An arginine on one helix of the target, a RelE/ParE family toxin from an Acidobacteriota type II toxin-antitoxin system, meets our starting nanobody in three ways: side-chain packing, a salt bridge and a hydrogen bond.

Target: MKRFAVEFTEKAIADLDASFEWGCEFWGAEQAAKWYFEMRDRIMEQLILAPLACPLAPQQDLYAAETRVLVIGRYNVLFHVHGKLVSILHIRGPFRER

Starting nanobody: QVQLQESGGGLVQAGGSLRLSCAASGRTFSIFEVGWFRQAPGTEREFVAAIIWRVGYPYYADSVKGRFTISIDKAKNTVYLQMNSLKPEDTAVYYCAADLLRGSVAGYQYWGQGTQVTVSS

The two are predicted to dock like this:
């Protein structure tokens, strides 16, 4: 099975870090760190192997290119695929970005 | 591409202290976490401690908890491992490794050359 190269954009990293800070505030640092590690691992595991198995995000006209979504719990991971490269654009959670 | 260079190893008596450094260069903004591993002759490489690069959260193997402290100076792109109350069983080659927010393989992708720590009784 061919593997994709997966890259977090600066915006996606900022999203992940903001959710971590929220988690520190409401769950405590230990649980937030566990979540941060598990999010990164689950994202990489799925998108290295099968990014095209993820469905298209709704409302495609909002994006510059074809955008797919990986749902992990209450988080939406939005990404593009260009050949063998996956670029993660956003990680949108339930509470941080009202 | 990230390059890692360890330093600070040496010979120390039991009960003593050493501080290891891991200097990172290259695309350091992509680093997710830096870990320390160690390997003694005839054994498998074992996890020692790690720190999540961007948020500074540390965690440790049970065998070193309370004795070792991992920290980061992001201005210098350097991770430190402060090793106190050293025991002969801590004798090993210590490696730092980086896991990134990019790649086509999960896990630690970049490794340093290793630095020898020898603890005499």
């Amino acid at each position: 099975m061919k593997r994709f190269a997966v890259e977090f954009t600066e915006k996606a990293i900022a999203d992940l870090d903001a959710s971590f800070e929220w988690g520190c505030e409401f769950w405590g640092a230990e649980q937030a760190a566990k979540w941060y590690f598990e999010m990164r691992d689950r994202i990489m595991e799925q998108l290295i192997l099968a990014p095209l198995a993820c469905p298209l995000a709704p409302q495609q006209d909002l994006y510059a290119a074809e955008t797919r979504v990986l749902v992990i719990g209450r988080y939406n991971v939005l990404f593009h695929v260009h050949g063998k490269l996956v670029s993660i654009l956003h990680i949108r959670g339930p509470f941080r970005e009202r | 591409q990230v390059q890692l260079q360890e330093s600070g190893g040496g010979l120390v008596q039991a009960g003593g202290s050493l501080r290891l450094s891991c200097a990172a260069s290259g695309r350091t903004f992509s680093i997710f976490e830096v870990g320390w591993f160690r390997q003694a002759p005839g054994t498998e490489r074992e996890f020692v401690a790690a720190i999540i690069w961007r948020v500074g959260y540390p965690y440790y193997a049970d065998s070193v908890k309370g004795r070792f402290t991992i920290s980061i100076d992001k201005a210098k792109n350097t991770v430190y491992l402060q090793m106190n109350s050293l025991k002969p069983e801590d004798t090993a080659v210590y490696y730092c490794a980086a896991d990134l927010l990019r790649g086509s393989v999960a896990g630690y992708q970049y490794w340093g050359q290793g630095t020898q720590v020898t603890v005499s009784s």

All structures and binding effects here are computed, so experiments might tell a different story. Numbering runs sequentially along each chain, without an antibody scheme.

That arginine is Arg40, touched by binder Phe32, Asp99 and Leu100. The nanobody's CDR1 and CDR2 loops rest on the target's helices, while Leu101 and Gly103 in CDR3 pair backbone to backbone with a target strand. This is our first working design.

Problem: What happens if we mutate binder Phe32 to Tyr and Gly103 to Asn?

Solution: Predicted binding is much weaker. Phe32 normally nestles against target Tyr36, Phe37 and Arg40, and Gly103 hydrogen-bonds to target Val6. Either spot may lack room for added polar atoms, but the variant cannot be placed reliably.

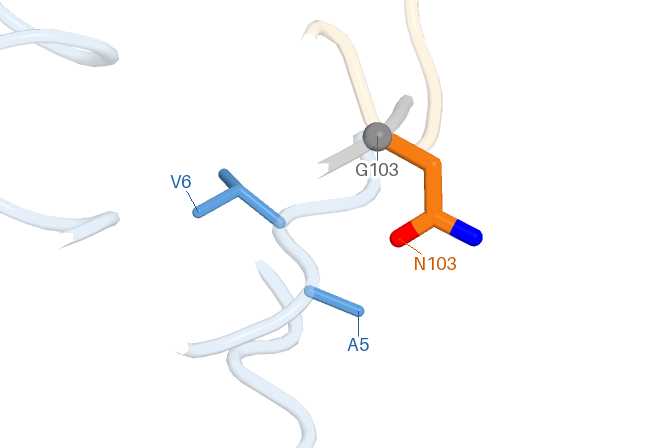
Gly103 to Asn near target Ala5 and Val6, with old in gray, new in orange and target residues in blue. Each close-up shows one of several predicted models, with close polar atoms joined by dashes; the text counts only contacts that most of the models share.

Problem: How about Phe32 to Thr, Ile52 to Trp and Arg54 to Lys?

Solution: This step is predicted to impair binding severely. In CDR2, Ile52 originally touches target Tyr36, while Arg54 lies against target Ile13 and forms a salt bridge with Asp17. Losing the Phe32 ring could hurt, though the new geometry is uncertain.

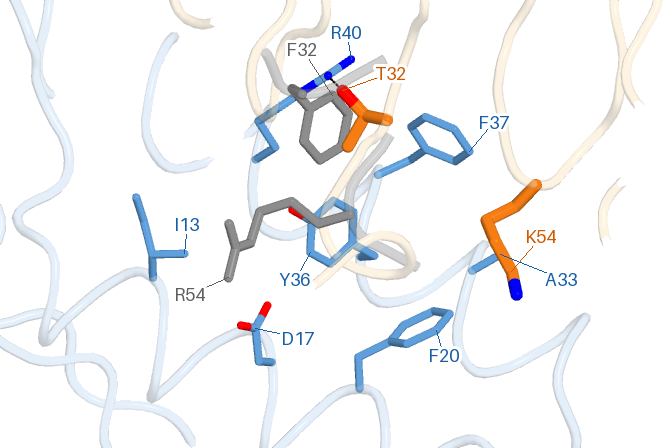
Phe32 to Thr and Arg54 to Lys, with target Ile13, Asp17, Tyr36, Phe37 and Arg40.

Problem: What do Ile52 to Trp, Tyr57 to Leu and Gly103 to Val do?

Solution: They weaken predicted binding sharply, leaving no trustworthy arrangement. The Tyr57 ring that covers target Glu30 and Ala33 is gone, and a branched valine may crowd the strand pairing.

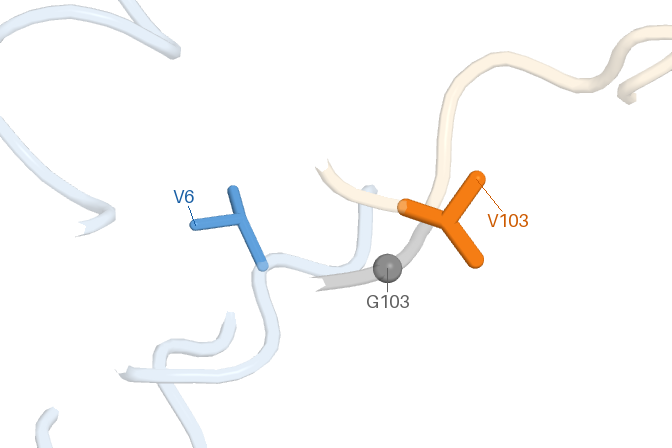
Gly103 to Val beside target Val6.

Problem: And Tyr57 to Asp with Gly103 to Met?

Solution: Predicted binding is again far weaker. The new contacts are unclear, but aspartate might repel target Glu30, and methionine needs space near Val6 that glycine does not.

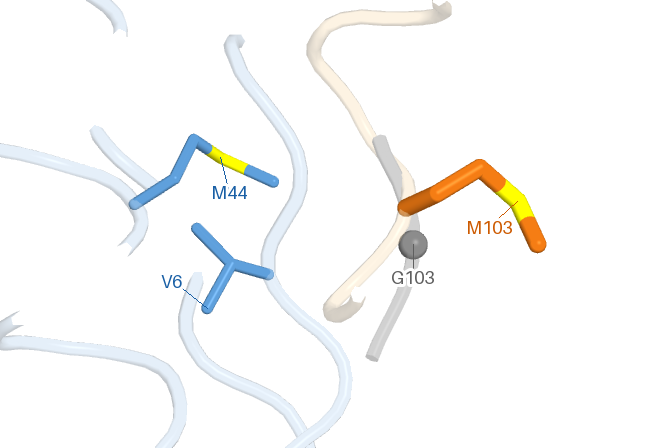
Gly103 to Met, overlaid on the earlier pose, near target Val6 and Met44.

Problem: What follows from Phe29 to Leu and Phe32 to Leu, both in CDR1?

Solution: Modelled binding falls steeply, with no dependable placement. Phe29 only grazes target Ile13 beforehand, so the likelier cost is the Phe32 ring against the target's aromatics. This step does not separate the two.

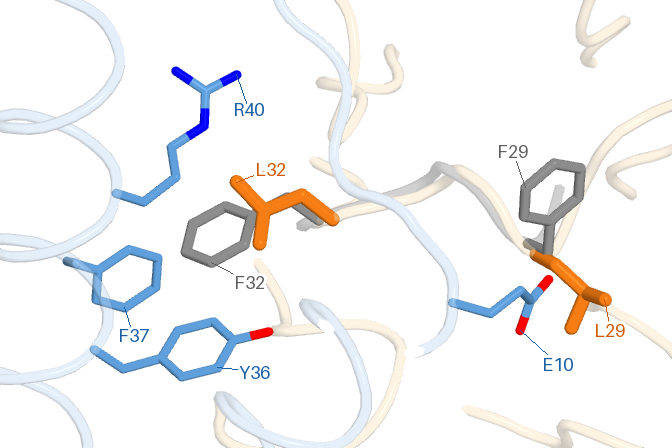
Phe32 to Leu and Phe29 to Leu, with target Glu10, Tyr36, Phe37 and Arg40.

Problem: How do Phe29 to His and Leu100 to Phe fare?

Solution: Predicted binding is weaker. Leu100 reaches target Arg40 through a backbone hydrogen bond, which phenylalanine could in principle keep. With the complex uncertain, the contacts do not explain the loss.

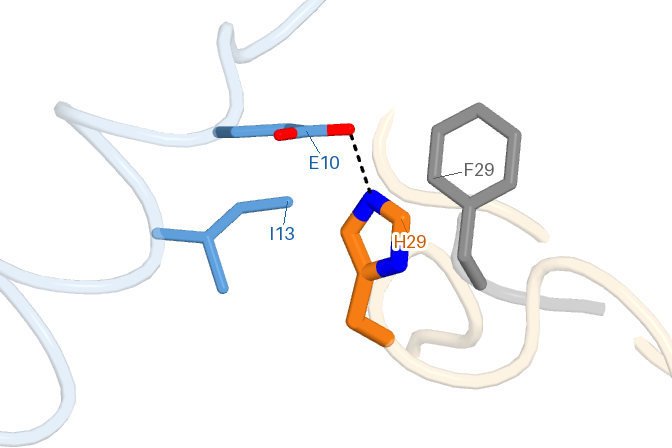
Phe29 to His near target Glu10 and Ile13.

Problem: What if Leu100 to Phe comes with Gly103 to Arg?

Solution: This pair is predicted to impair binding too. Extra bulk may disturb the backbone bonds to target Arg40 and Val6, although the model settles on no clear fit.

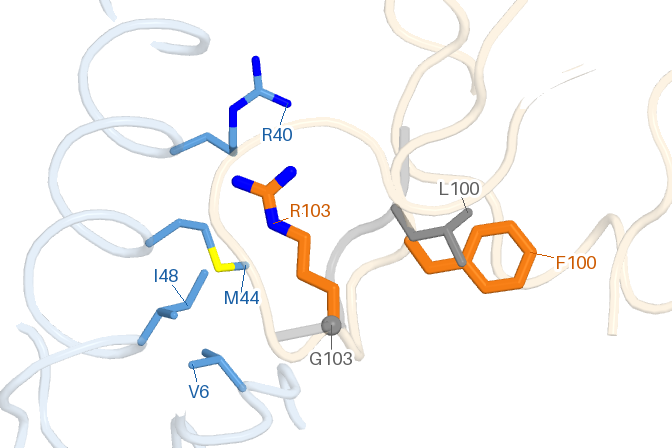
Gly103 to Arg and Leu100 to Phe, with target Val6, Arg40, Met44 and Ile48.

Problem: What about Tyr57 to Lys with Gly103 to Val?

Solution: Predicted binding is much weaker, and the docking is doubtful. A flexible lysine may cover target Glu30 and Ala33 less well than a ring, and valine may again obstruct the approach to Val6.

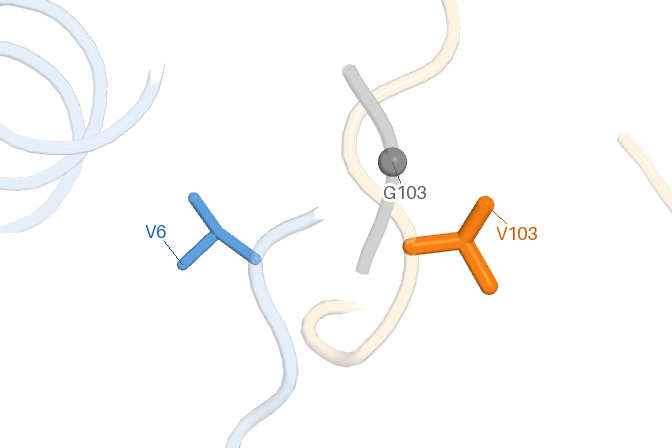
Gly103 to Val next to target Val6.

Problem: Still on the starting sequence, what do Ser30 to Leu and Arg102 to Ser bring?

Solution: Predicted binding is stronger, and both mutations enter the working design. Leu30 rests on target Glu7, where Ser30 had no lasting contact. Ser102 still touches Glu7, while the salt bridge passes from Arg102 to binder Arg27. The glutamate thus keeps a charged partner and gains packing, a plausible source of the benefit.

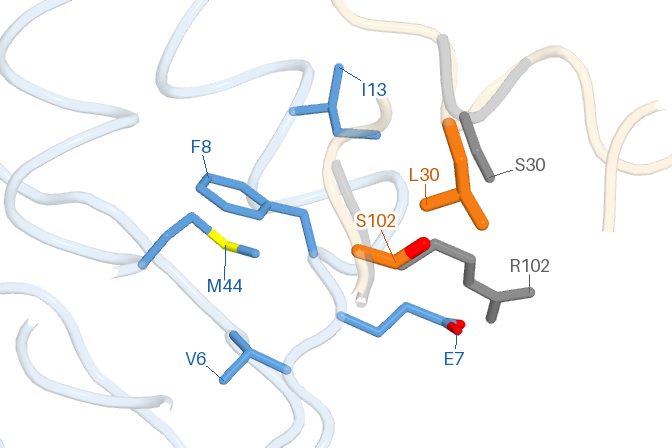
Arg102 to Ser and Ser30 to Leu around target Val6, Glu7 and Phe8.

Problem: What is the effect of Ile52 to Leu and Gln109 to Asn?

Solution: They are predicted to improve binding, and both are kept. Leu52 touches target Tyr36 and Phe37, as Ile52 does just before this step, and position 109 makes no stable contact either way. Leucine's shape may fit better, but the contacts reveal no cause.

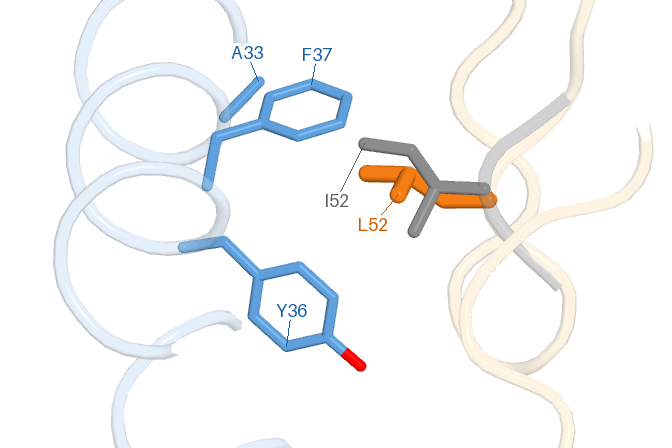
Ile52 to Leu beside target Ala33, Tyr36 and Phe37.

Problem: How does the design respond to Glu33 to Tyr and Tyr57 to Arg?

Solution: Predicted binding drops greatly. Binder position 33 stays against target Phe37, but Arg57 merely brushes Ala29, Glu30 and Ala33, which the tyrosine covers, and binder Val55 loses target Tyr36. A positive charge near Glu30 apparently cannot replace that packing.

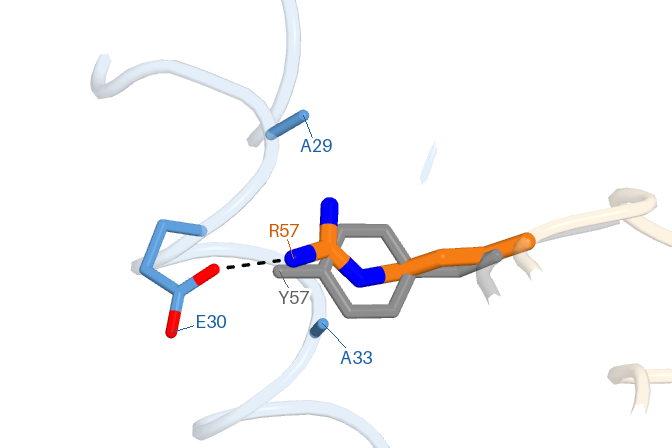
Tyr57 to Arg by target Ala29, Glu30 and Ala33.

Problem: And Arg27 to Asn with Tyr57 to Phe?

Solution: Predicted binding is weaker. Phe57 retains the tyrosine's contacts, whereas target Glu7 loses both its salt bridge and its packing with binder Leu30. That points toward position 27, without clearing the missing hydroxyl.

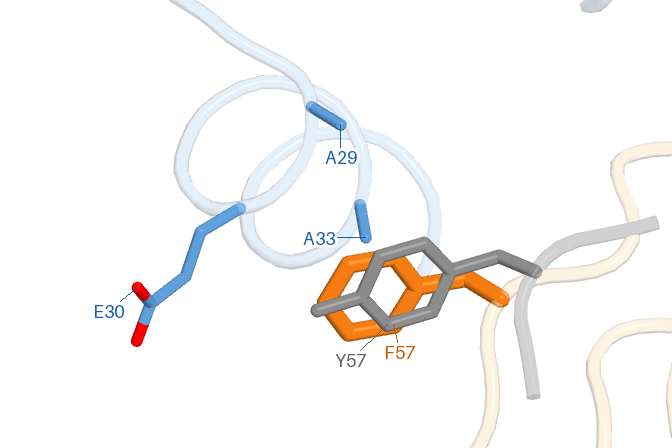
Tyr57 to Phe by target Ala29, Glu30 and Ala33.

Problem: What comes of Leu52 to Phe, Ser104 to Glu and Tyr108 to Phe?

Solution: Predicted binding is stronger, so the working design takes all three. Phe52 sets a ring against target Tyr36 and Phe37. Glu104 keeps the backbone hydrogen bond to target Arg3 and adds contact with Ala5, while binder Val55 now reaches target Asp17. Position 108 has no steady partner, so the other two mutations are likelier contributors.

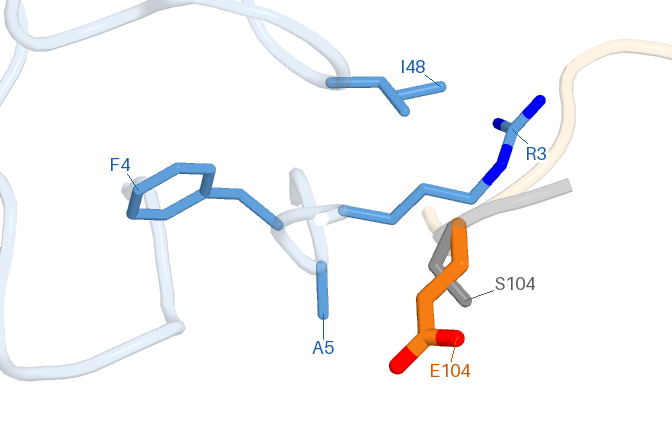
Ser104 to Glu near target Arg3, Phe4 and Ala5.

Problem: What happens with Asp99 to Gln and Glu104 to Trp?

Solution: This step is predicted to impair binding greatly. The salt bridge to target Arg40 becomes a hydrogen bond, and Trp104 holds Arg3 but loses Ala5. Binder Phe52 also trades target Phe37 for Ala33, and Tyr57 loses target Glu30. Lost charge pairing and lost packing may both matter.

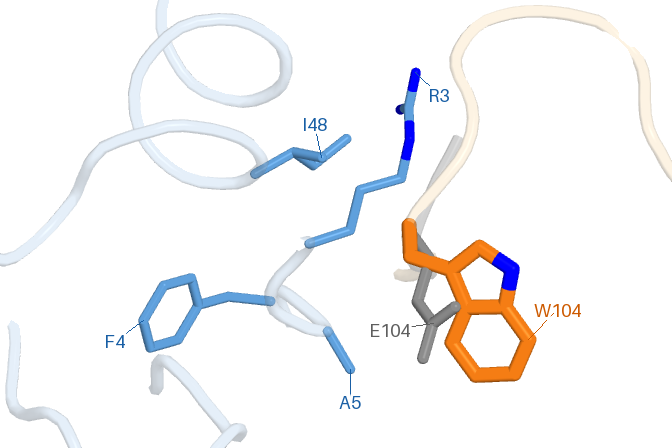
Glu104 to Trp near target Arg3, Phe4 and Ala5.

Problem: How about Val55 to Ile, Ser102 to Asp and Gly103 to Leu?

Solution: Modelled binding is far weaker, with no reliable structure. Isoleucine may overfill valine's spot against target Asp17, Phe20 and Tyr36, aspartate may repel Glu7, and leucine may crowd Val6.

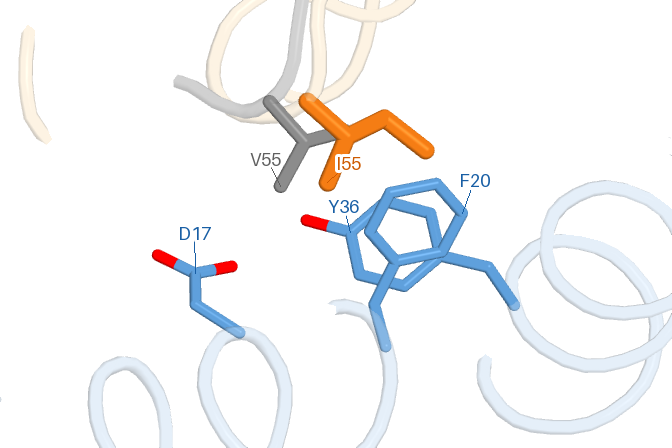
Val55 to Ile among target Asp17, Phe20 and Tyr36.

Problem: What do Phe29 to His, Phe52 to Ala and Ser102 to Pro do?

Solution: Predicted binding suffers badly. His29 loses the contact Phe29 now makes with target Glu10, and little Ala52 hardly reaches Tyr36 and Phe37, though binder Tyr59 picks up Phe37. Pro102 still touches target Glu7, but binder Arg27 and Leu30 let go of it. Leu101 also loses its backbone bond to target Phe8, perhaps because proline constrains the loop.

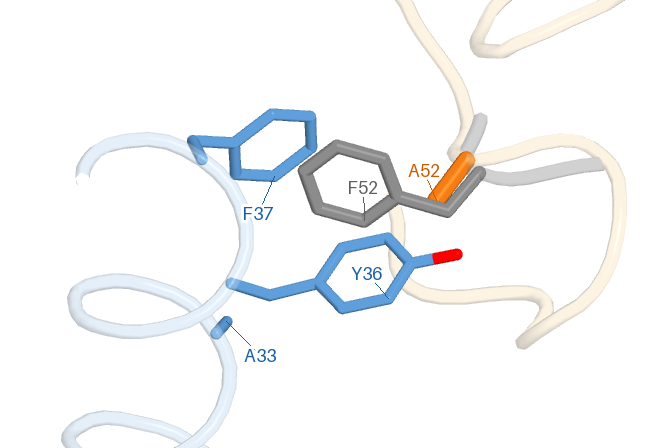
Phe52 to Ala beside target Ala33, Tyr36 and Phe37.

Problem: How do Val55 to Asn and Glu104 to Tyr fare?

Solution: Predicted binding is much weaker, and the binder's position is unresolved. Polar asparagine may suit target Phe20 and Tyr36 poorly, while tyrosine removes a negative charge near target Arg3.

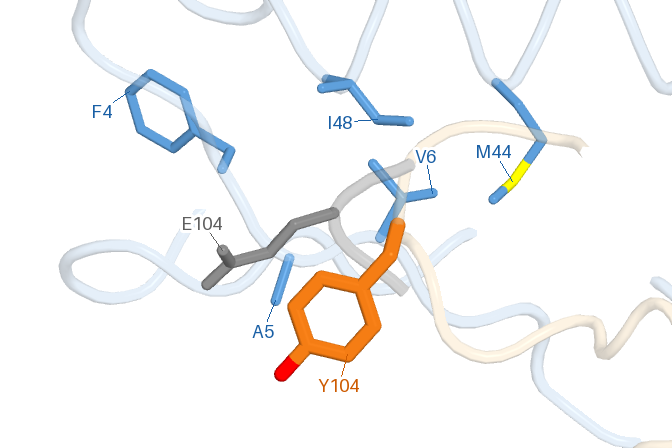
Glu104 to Tyr, overlaid on the earlier pose, near target Phe4, Ala5 and Val6.

The best design overall carries Ser30 to Leu, Ile52 to Phe, Arg102 to Ser, Ser104 to Glu, Tyr108 to Phe and Gln109 to Asn. Its predicted binding is far stronger than at the start, and its interface is modelled with confidence.

Final nanobody: QVQLQESGGGLVQAGGSLRLSCAASGRTFLIFEVGWFRQAPGTEREFVAAIFWRVGYPYYADSVKGRFTISIDKAKNTVYLQMNSLKPEDTAVYYCAADLLSGEVAGFNYWGQGTQVTVSS

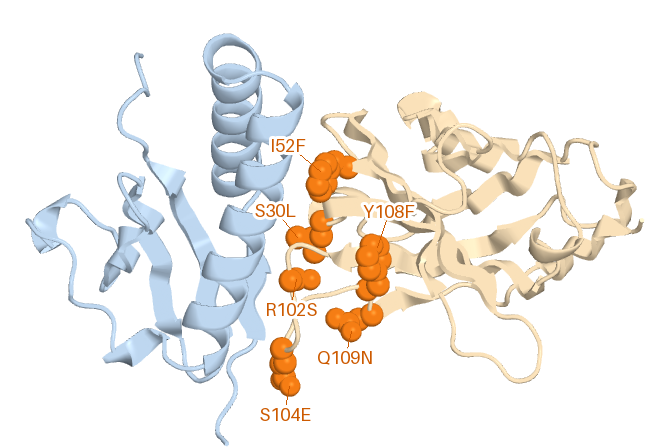
The final complex, with the target pale blue, the binder pale orange and mutated side chains as orange spheres.

On the target's helices, the predictions favor aromatic rings at binder positions 32 and 52 against Tyr36 and Phe37, a tyrosine at 57 over Ala29, Glu30 and Ala33, and a compact hydrophobic residue at 55. They also favor paired charges: binder Asp99 with Arg40, binder Arg54 with Asp17, and binder Arg27 with Glu7, flanked by Leu30 and Ser102.

Along the strand, they favor backbone bonds from binder Leu101, Gly103 and Glu104 to target Phe8, Val6 and Arg3. They argue against any side chain at 103, proline at 102, a charge at 57, or replacing Phe32. Since every step combines mutations, each of these preferences remains an inference.